The target is a DUF7079 domain-containing protein from Burkholderiales.

Target sequence: MLSEADVAARLPAWCALSELFVDTEFDDAARDRMADALRATGLPVATLDRILRDEVAPVFHANVFAGNWTGWTDDEVRRLVTAHLARQDGAVARLARPLRPLLHRVRMAGFEDDWNAVKARLAVPG

Starting antibody Fv, numbered sequentially along each chain: VH: EVQLVQSGGGLVKPGGSLRLSCAASGITISDYFMSWVRQAPGKGLEWVSVISTKGNTNYADSVKGRFTISRDNSKNTLYLQMNSLRAEDTAVYYCARIDLLGGILFYLDYWGQGTLVTVSS VL: DIQMTQSPSSLSASVGDRVTITCRASQSLAFGLNWYQQKPGKAPKLLIYAASSLQSGVPSRFSGSGSETEFTLTISSLHPDDFATYYCQQGVRPLRITFGQGTKVEIK

Predicted starting complex, target first:
Amino acid sequence: MLSEADVAARLPAWCALSELFVDTEFDDAARDRMADALRATGLPVATLDRILRDEVAPVFHANVFAGNWTGWTDDEVRRLVTAHLARQDGAVARLARPLRPLLHRVRMAGFEDDWNAVKARLAVPG
Amino acid sequence: EVQLVQSGGGLVKPGGSLRLSCAASGITISDYFMSWVRQAPGKGLEWVSVISTKGNTNYADSVKGRFTISRDNSKNTLYLQMNSLRAEDTAVYYCARIDLLGGILFYLDYWGQGTLVTVSS
Amino acid sequence: DIQMTQSPSSLSASVGDRVTITCRASQSLAFGLNWYQQKPGKAPKLLIYAASSLQSGVPSRFSGSGSETEFTLTISSLHPDDFATYYCQQGVRPLRITFGQGTKVEIK
């Protein structure tokens, strides 16, 4: 399990990245806001990419299809992501591990351009 | 057999209001995402609104703030409340059931017969 | 929004012809594209979901193919009942549902 300090360090990234799954009107202002929030975390883009793949998308893509569309409070994000991470050492999750790249591709269908636009912003200083 | 039977259309002046109904049989509508889709005369399909199984809603920008999707589970009926109607809202309105595939894809598999709404002076 | 562009916008064909309609998405859908048929004065009817899966009761002369951004609906041998308008629709973002502009198939 992540420590309380590890959770606190990742929570801003989780909250920012979860916004990819809320609104299909992800305009330049929304992209700029997400990039600013993610830049403030101090995490490298490669780490943010792994956090999206392994920690955020599995949770919030599933929540879209469960009908949770209006966004999530910081407490909801913390609860949902930590519960997901707790399950990743289970037998079912271990057996499903080889399918993770395919599942990520399918989960990101329709969202990838928004994420790529945010990453492009993160690659530019300031 | 799944059926979606619509009612409540008609002629209304700009600025007026109408409520469309979509009565379902053969399914429990609260188990499904449900949607309204409209089609202006001679035009293509335009999404209007969606309601989730949890009652969360979303709207096309052109109707946001004026239209409200809702359902009455005791009557197994979906509604679209349309306020502040404009000439460009003139269309045939369809309700549709959304089915989910594997929690990752969706499609609209059953449709109502359509209800004409005409907004004209 | 995810935009879909169909081609052609309309076509004329004879009974027995092979008809092909293309849908291009503005971003990848993986396999999440659906096809609908609509006859004049009638509601749309789901034909194909998830790019290539036939809905129950749809004749086998209909088929779908493609993935990512390019998808095709094919009618192998056109029947009189197939003269209609066809729409593609993205099946990946249920919060903001979008359709292609339609392709009208008319009798020659």
């Amino acid at each position: 399990m992540l420590s309380e300090a590890d959770v606190a360090a990742r929570l801003p990234a989780w909250c920012a990245l979860s916004e990819l799954f809320v609104d299909t009107e992800f305009d330049d202002a929304a992209r700029d806001r997400m990039a600013d929030a993610l830049r403030a975390t101090g995490l490298p883009v490669a780490t943010l990419d792994r956090i999206l793949r392994d920690e955020v998308a599995p949770v919030f893509h599933a929540n879209v299809f469960a009908g949770n569309w209006t966004g999530w409070t910081d407490d909801e994000v913390r609860r949902l992501v930590t519960a997901h991470l707790a399950r990743q050492d289970g037998a079912v999750a271990r057996l499903a591990r080889p399918l993770r790249p395919l599942l990520h591709r399918v989960r990101m269908a329709g969202f990838e351009d928004d994420w790529n636009a945010v990453k492009a912003r993160l690659a530019v200083p300031g | 057999e799944v059926q979606l039977v619509q009612s409540g259309g008609g002629l209304v002046k700009p600025g007026g209001s109408l409520r469309l109904s979509c009565a379902a049989s053969g399914i429990t509508i609260s188990d499904y995402f449900m949607s309204w889709v409209r089609q202006a005369p001679g035009k293509g399909l335009e999404w209007v609104s969606v309601i989730s199984t949890k009652g969360n809603t979303n709207y096309a920008d052109s109707v946001k703030g004026r239209f409200t999707i809702s359902r009455d589970n005791s009557k197994n009926t979906l509604y679209l409340q349309m306020n502040s109607l404009r000439a460009e809202d003139t269309a045939v309105y369809y309700c549709a059931r959304i089915d989910l595939l594997g929690g990752i894809l969706f499609y609209l598999d059953y449709w109502g017969q359509g209800t004409l709404v005409t907004v004209s002076s | 929004d995810i935009q879909m562009t169909q081609s052609p916008s309309s076509l004329s064909a004879s009974v027995g012809d092979r008809v092909t309609i293309t849908c291009r998405a503005s971003q990848s859908l993986a396999f999440g594209l659906n096809w609908y048929q609509q006859k004049p004065g009638k509601a749309p009817k789901l034909l194909i979901y998830a790019a290539s899966s036939l809905q129950s009761g749809v004749p086998s002369r209909f088929s779908g193919s493609g993935s990512e951004t390019e998808f095709t609906l094919t009618i192998s041998s056109l029947h009189p009942d197939d003269f209609a308008t066809y729409y593609c629709q993205q099946g990946v973002r249920p919060l903001r549902i979008t359709f292609g502009q339609g392709t009208k198939v008319e009798i020659k």

All structures and binding outcomes here are computed predictions, not measurements.

What happens with leucine in place of heavy Gly103 and proline in place of light Leu95? Predicted affinity is essentially unchanged, and the starting design remains the current lead. Glycine only grazes target His61 and Phe65, whereas leucine rests against target Ala62 and Phe65. Light position 95 meets target Trp69 with either side chain. The added contact brings no net benefit in this pairing.

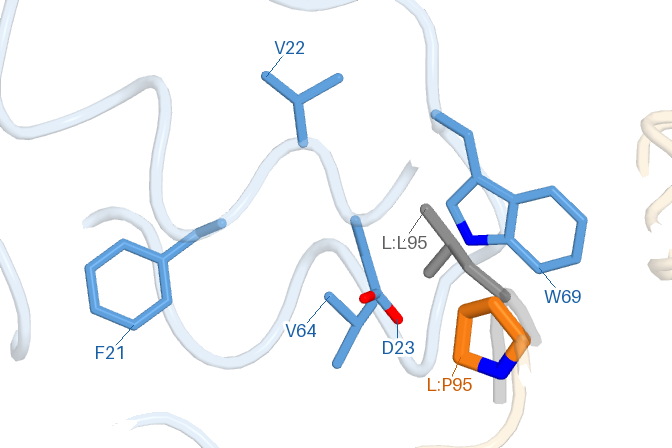
Proline in place of light Leu95 near target Val64 and Trp69, with the old side chain gray, the new one orange and target residues blue. The close-ups each come from a single predicted structure, whose polar contacts are dashed; the text counts only contacts that most of the models share.

How does a mutant with aspartate in place of heavy Phe33 and serine in place of light Arg96 fare? It is predicted to bind far worse. In the current lead, the phenylalanine lies against target Phe65, Ala66, Gly67 and Trp69, and the arginine touches target Thr24. The mutant cannot be placed reliably on the target, so its contacts are unknown, but putting a charge beside two aromatic rings is a plausible cost.

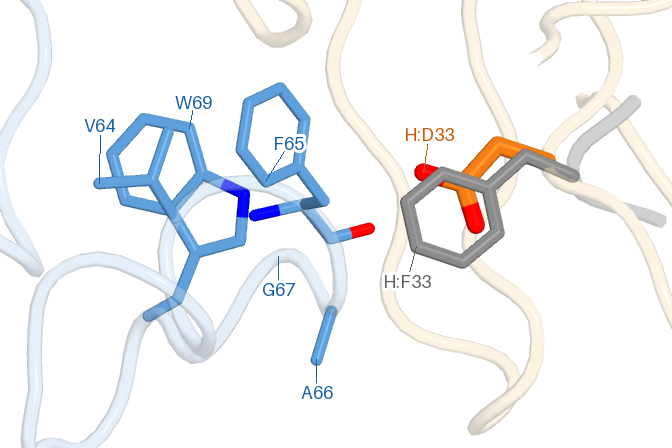
Aspartate in place of heavy Phe33, with target Phe65, Ala66, Gly67 and Trp69.

What follows from leucine in place of heavy Thr57, tyrosine in place of heavy Asn58, asparagine in place of light Gln27 and phenylalanine in place of light Ala30? Predicted affinity falls steeply. Both original heavy residues skim target Trp69, while light Gln27 meets target Gly110 and Asp113, and light Ala30 just reaches target Ala109. The larger side chains may not fit, though there is no dependable model of the new complex to check.

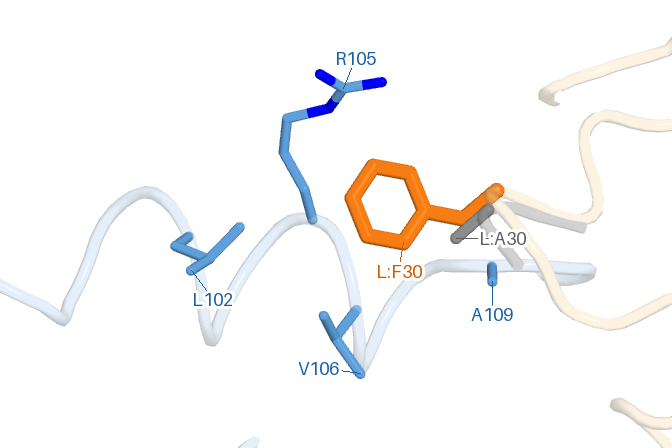
Phenylalanine in place of light Ala30, with target Arg105, Val106 and Ala109.

What about arginine in place of heavy Ile104 with serine in place of light Val92? This mutant badly underperforms the current lead in silico. The isoleucine sits against target His61 and Val106, and the valine against target Ala109. The new arrangement is uncertain, but both edits put polar groups where hydrocarbon met a largely nonpolar surface, which may explain the loss.

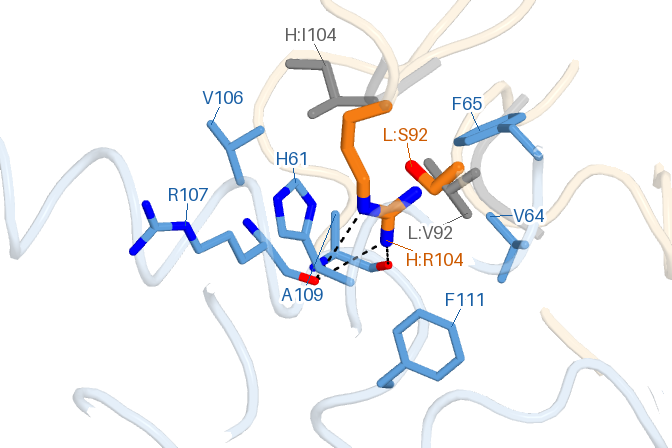
Arginine in place of heavy Ile104 and serine in place of light Val92, with target His61, Val106 and Ala109.

How does the design respond to leucine in place of both heavy Gly103 and heavy Ile104? Predicted affinity rises, and this mutant becomes the current lead. Heavy Leu103 leans on target Phe65, which glycine hardly reached. Heavy Leu104 keeps the contact with target Val106 but gives up His61, and light Gln27 gains a hydrogen bond to target Asp113. Covering more of the Phe65 ring may help, yet the earlier mutant with heavy Leu103 made no headway, so neither edit can take sole credit.

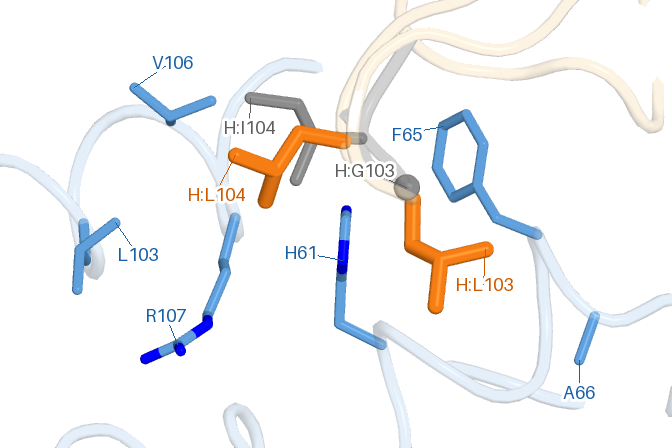
Leucine in place of heavy Gly103 and heavy Ile104, with target His61, Phe65 and Val106.

What comes of asparagine in place of heavy Leu100 and methionine in place of light Leu95? Predicted affinity decreases sharply. In the current lead, heavy Leu100 contacts target Phe65, and light Leu95 nestles among target Thr24, Val64 and Trp69. No trustworthy complex emerges for the mutant. An amide is probably a poorer partner than leucine for the Phe65 ring, although the two edits are not tested separately.

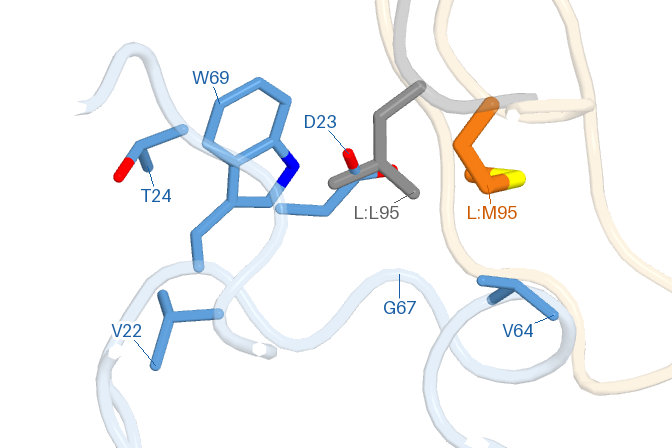
Methionine in place of light Leu95, with target Thr24, Val64 and Trp69.

What is the effect of lysine in place of heavy Leu104 and alanine in place of light Gly91? The mutant is predicted to bind worse. Lysine touches target Val106 just as leucine does, and alanine, like glycine, only brushes target Phe65. The contacts alone do not explain the decline, though a charge near nonpolar Val106 could be unfavorable.

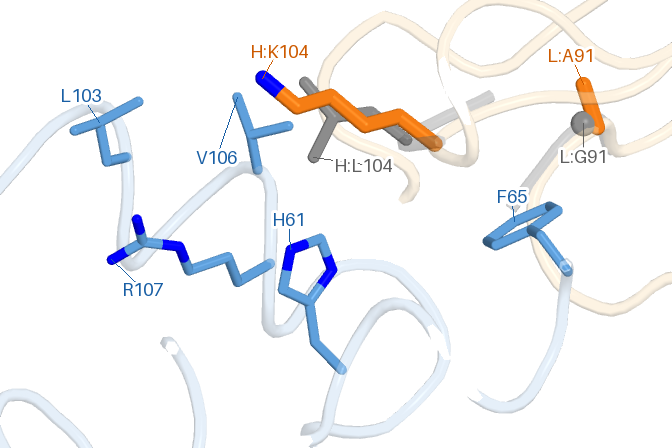
Lysine in place of heavy Leu104 and alanine in place of light Gly91, with target Phe65 and Val106.

How do threonine in place of heavy Leu100 and glycine in place of light Arg93 compare with the current lead? They underperform it by a wide margin in silico. The arginine hydrogen-bonds to the backbone of target Gly110, lies along Phe111 and forms a salt bridge with Asp114, while the leucine meets target Phe65. The mutant's position on the target is unresolved, but glycine has no side chain and threonine offers less nonpolar surface than leucine, so both sites may suffer.

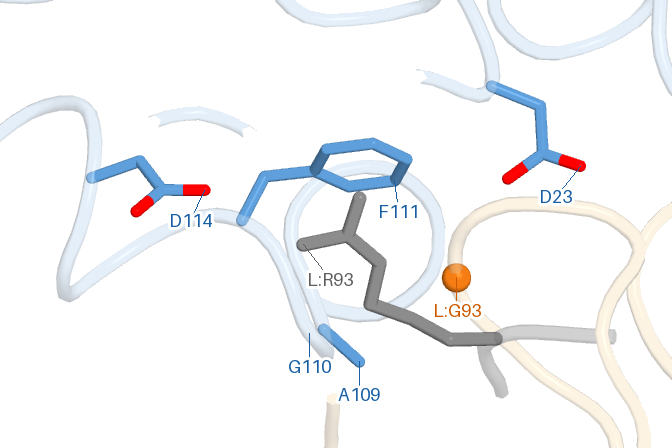
Glycine in place of light Arg93, with target Gly110, Phe111 and Asp114.

What happens with methionine in place of heavy Phe33, leucine in place of heavy Gly102, isoleucine in place of light Pro94 and methionine in place of light Leu95? Predicted affinity increases greatly, and all four edits join the current lead. Heavy Met33 retains target Phe65 and Trp69 but lets go of Ala66 and Gly67. Light Ile94 keeps target Phe65 and loses Val64, and light Met95 holds the same partners as leucine: target Thr24, Val64 and Trp69. Heavy position 102 has no lasting contact before or after, and the hydrogen bond from light Gln27 to target Asp113 disappears.

These contacts do not account for the gain. Flexible methionines may settle better around the target's rings, or the loops may change shape, but no single edit can be credited.

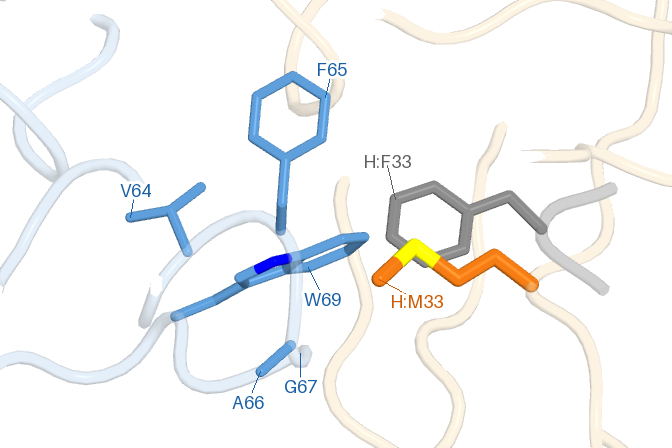
Methionine in place of heavy Phe33, with target Phe65, Ala66, Gly67 and Trp69.

What if the heavy chain takes methionine in place of Val50, aspartate in place of Asn56, arginine in place of Leu100 and lysine in place of Leu103? Predicted affinity falls a long way. Heavy position 50 still touches target Trp69, and the hydrogen bonding of heavy position 56 moves from the backbone of target Gly67 to that of Trp69 and Thr70. Arginine and lysine both stay against target Phe65, with arginine also bonding to its backbone, but heavy Leu105 loses target Val106. The new hydrogen bonds may not repay the cost of partly burying charges beside aromatic rings.

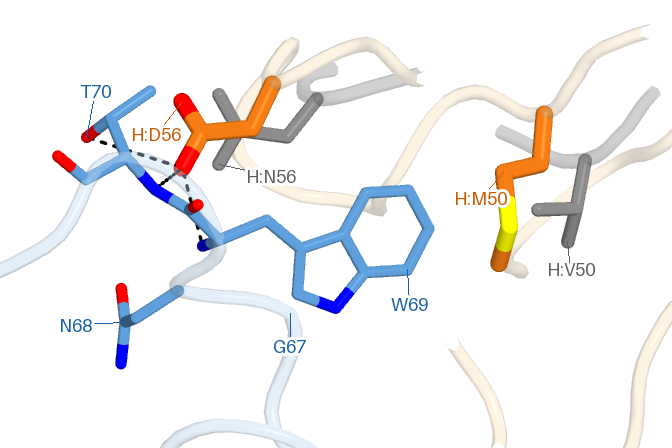
Aspartate in place of heavy Asn56 and methionine in place of heavy Val50, with target Gly67, Trp69 and Thr70.

What do aspartate in place of heavy Thr53 and histidine in place of light Arg93 do? The pair underperforms the current lead in silico. Threonine hydrogen-bonds to the backbone of target Ala66, whereas aspartate makes only glancing contact there. Histidine stays against target Phe111 but lacks arginine's bond to the Gly110 backbone. Heavy Lys54 picks up a bond to the target Ala66 backbone, apparently too little to compensate.

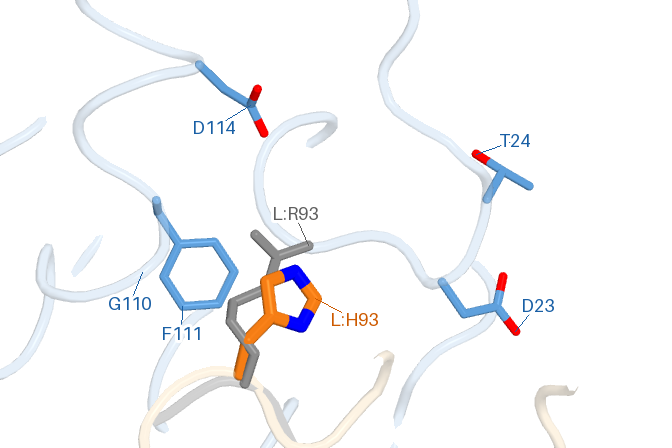
Histidine in place of light Arg93, with target Gly110, Phe111 and Asp114.

How does a mutant fare with proline in place of heavy Met33, glycine in place of heavy Leu104, arginine in place of light Val92 and proline in place of light Met95? It is predicted to bind much worse. Between them, the replaced residues cover target Thr24, Val64, Phe65, Trp69, Val106 and Ala109. The modelled complex is too uncertain to read, but lost nonpolar surface, an added charge and proline's backbone constraints could each contribute.

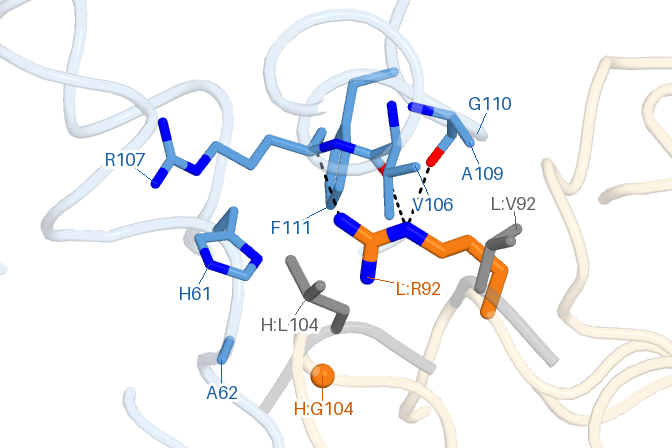
Arginine in place of light Val92 and glycine in place of heavy Leu104, with target Val106 and Ala109.

What results from isoleucine in place of heavy Ser52, leucine in place of heavy Lys54, isoleucine in place of heavy Leu104 and threonine in place of light Ser28? Predicted affinity decreases markedly. In the current lead, heavy Ser52 hydrogen-bonds to the backbone of target Gly67, and heavy Lys54 to target Asn68. Heavy Leu104 meets target Val106, and light Ser28 bonds backbone to backbone with target Gly110. The mutant yields no reliable structure, but nonpolar side chains at heavy positions 52 and 54 cannot form hydrogen bonds, which is a likely handicap.

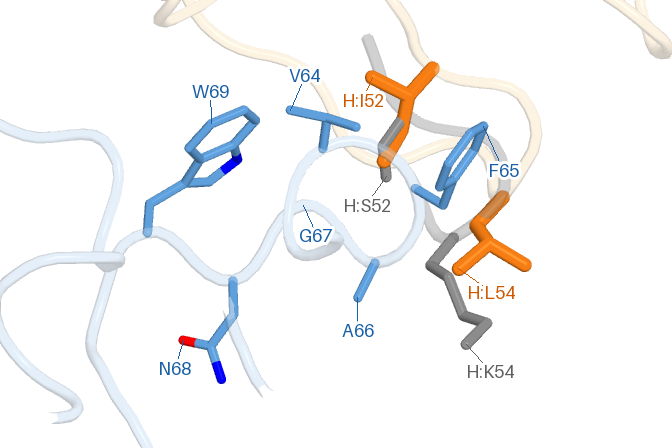
Isoleucine in place of heavy Ser52 and leucine in place of heavy Lys54, with target Gly67, Asn68 and Trp69.

What about arginine in place of heavy Asn56, serine in place of heavy Thr57, aspartate in place of light Ala30 and serine in place of light Val92? In silico, this mutant underperforms severely. Arginine touches target Trp69 and Thr70 but drops asparagine's bond to the Gly67 backbone, while both serines keep their predecessors' contacts. Aspartate forms a salt bridge with target Arg105, but light Glu68 loses its own, so one bridge may simply replace another. Heavy Thr53 also loses its bond to target Ala66, and heavy Leu105 its contact with target Val106. Together, these losses probably outweigh the gains.

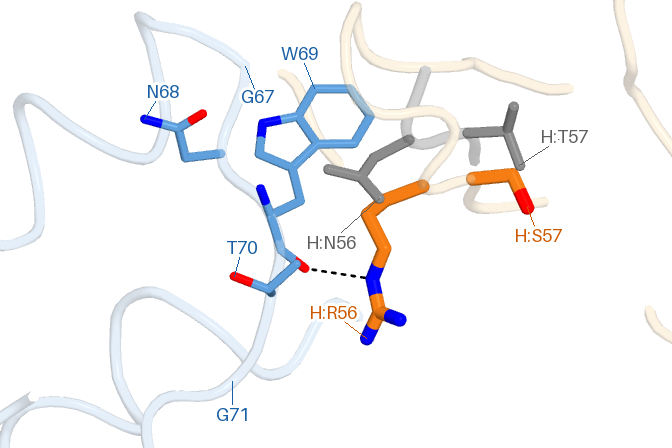
Arginine in place of heavy Asn56 and serine in place of heavy Thr57, with target Gly67, Trp69 and Thr70.

What is the effect of threonine in place of heavy Leu103 and phenylalanine in place of heavy Leu104? Predicted affinity falls sharply. Threonine contacts target Ala62 instead of Phe65, while phenylalanine keeps target Val106 and reaches the target's own Leu103. Heavy Asn58 gains target Thr24, but heavy Thr53 loses its bond to target Ala66, heavy Leu105 leaves target Val106, and light Ile94 leaves target Phe65. The pair seems to shift the wider interface and partly uncover Phe65.

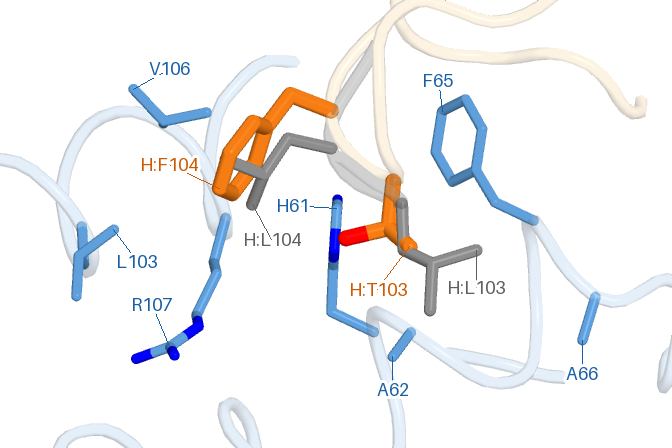
Threonine in place of heavy Leu103 and phenylalanine in place of heavy Leu104, with target Ala62, Phe65, Leu103 and Val106.

The best design overall carries heavy Met33, Leu102, Leu103 and Leu104 with light Ile94 and Met95. It is predicted to bind far better than the starting antibody, and its interface is modelled with confidence.

Final sequence: VH: EVQLVQSGGGLVKPGGSLRLSCAASGITISDYMMSWVRQAPGKGLEWVSVISTKGNTNYADSVKGRFTISRDNSKNTLYLQMNSLRAEDTAVYYCARIDLLLLLLFYLDYWGQGTLVTVSS VL: DIQMTQSPSSLSASVGDRVTITCRASQSLAFGLNWYQQKPGKAPKLLIYAASSLQSGVPSRFSGSGSETEFTLTISSLHPDDFATYYCQQGVRIMRITFGQGTKVEIK

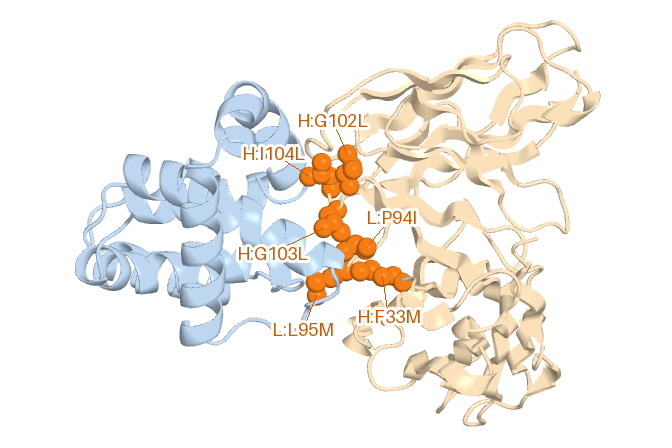
The whole final complex, with the target pale blue, the binder pale orange and side chains that differ from the start as orange spheres.

The predictions favor nonpolar cover for target Phe65, Trp69 and Val106, although every mutant combines edits, so preferences at single positions are inferences. Heavy Met33, Leu100, Leu103 and Phe106 and light Ile94 surround Phe65. Heavy Met33 and Val50 and light Met95 meet Trp69. Heavy Leu104 and Leu105 and light Ala30 and Phe31 cover Val106, with light Val92 against target Ala109 nearby.

Around these patches, the predictions favor keeping the hydrogen bonds: small polar side chains at heavy positions 52, 53 and 56 for the backbone of target Ala66 and Gly67, heavy Lys54 for target Asn68, and light Arg93 and the light Ser28 backbone for target Gly110. They argue against charged or polar replacements at heavy positions 33, 100, 103 and 104 or light position 92, against bulky replacements for heavy Ser52 and Asn56, and against giving up established contacts for one new salt bridge or hydrogen bond.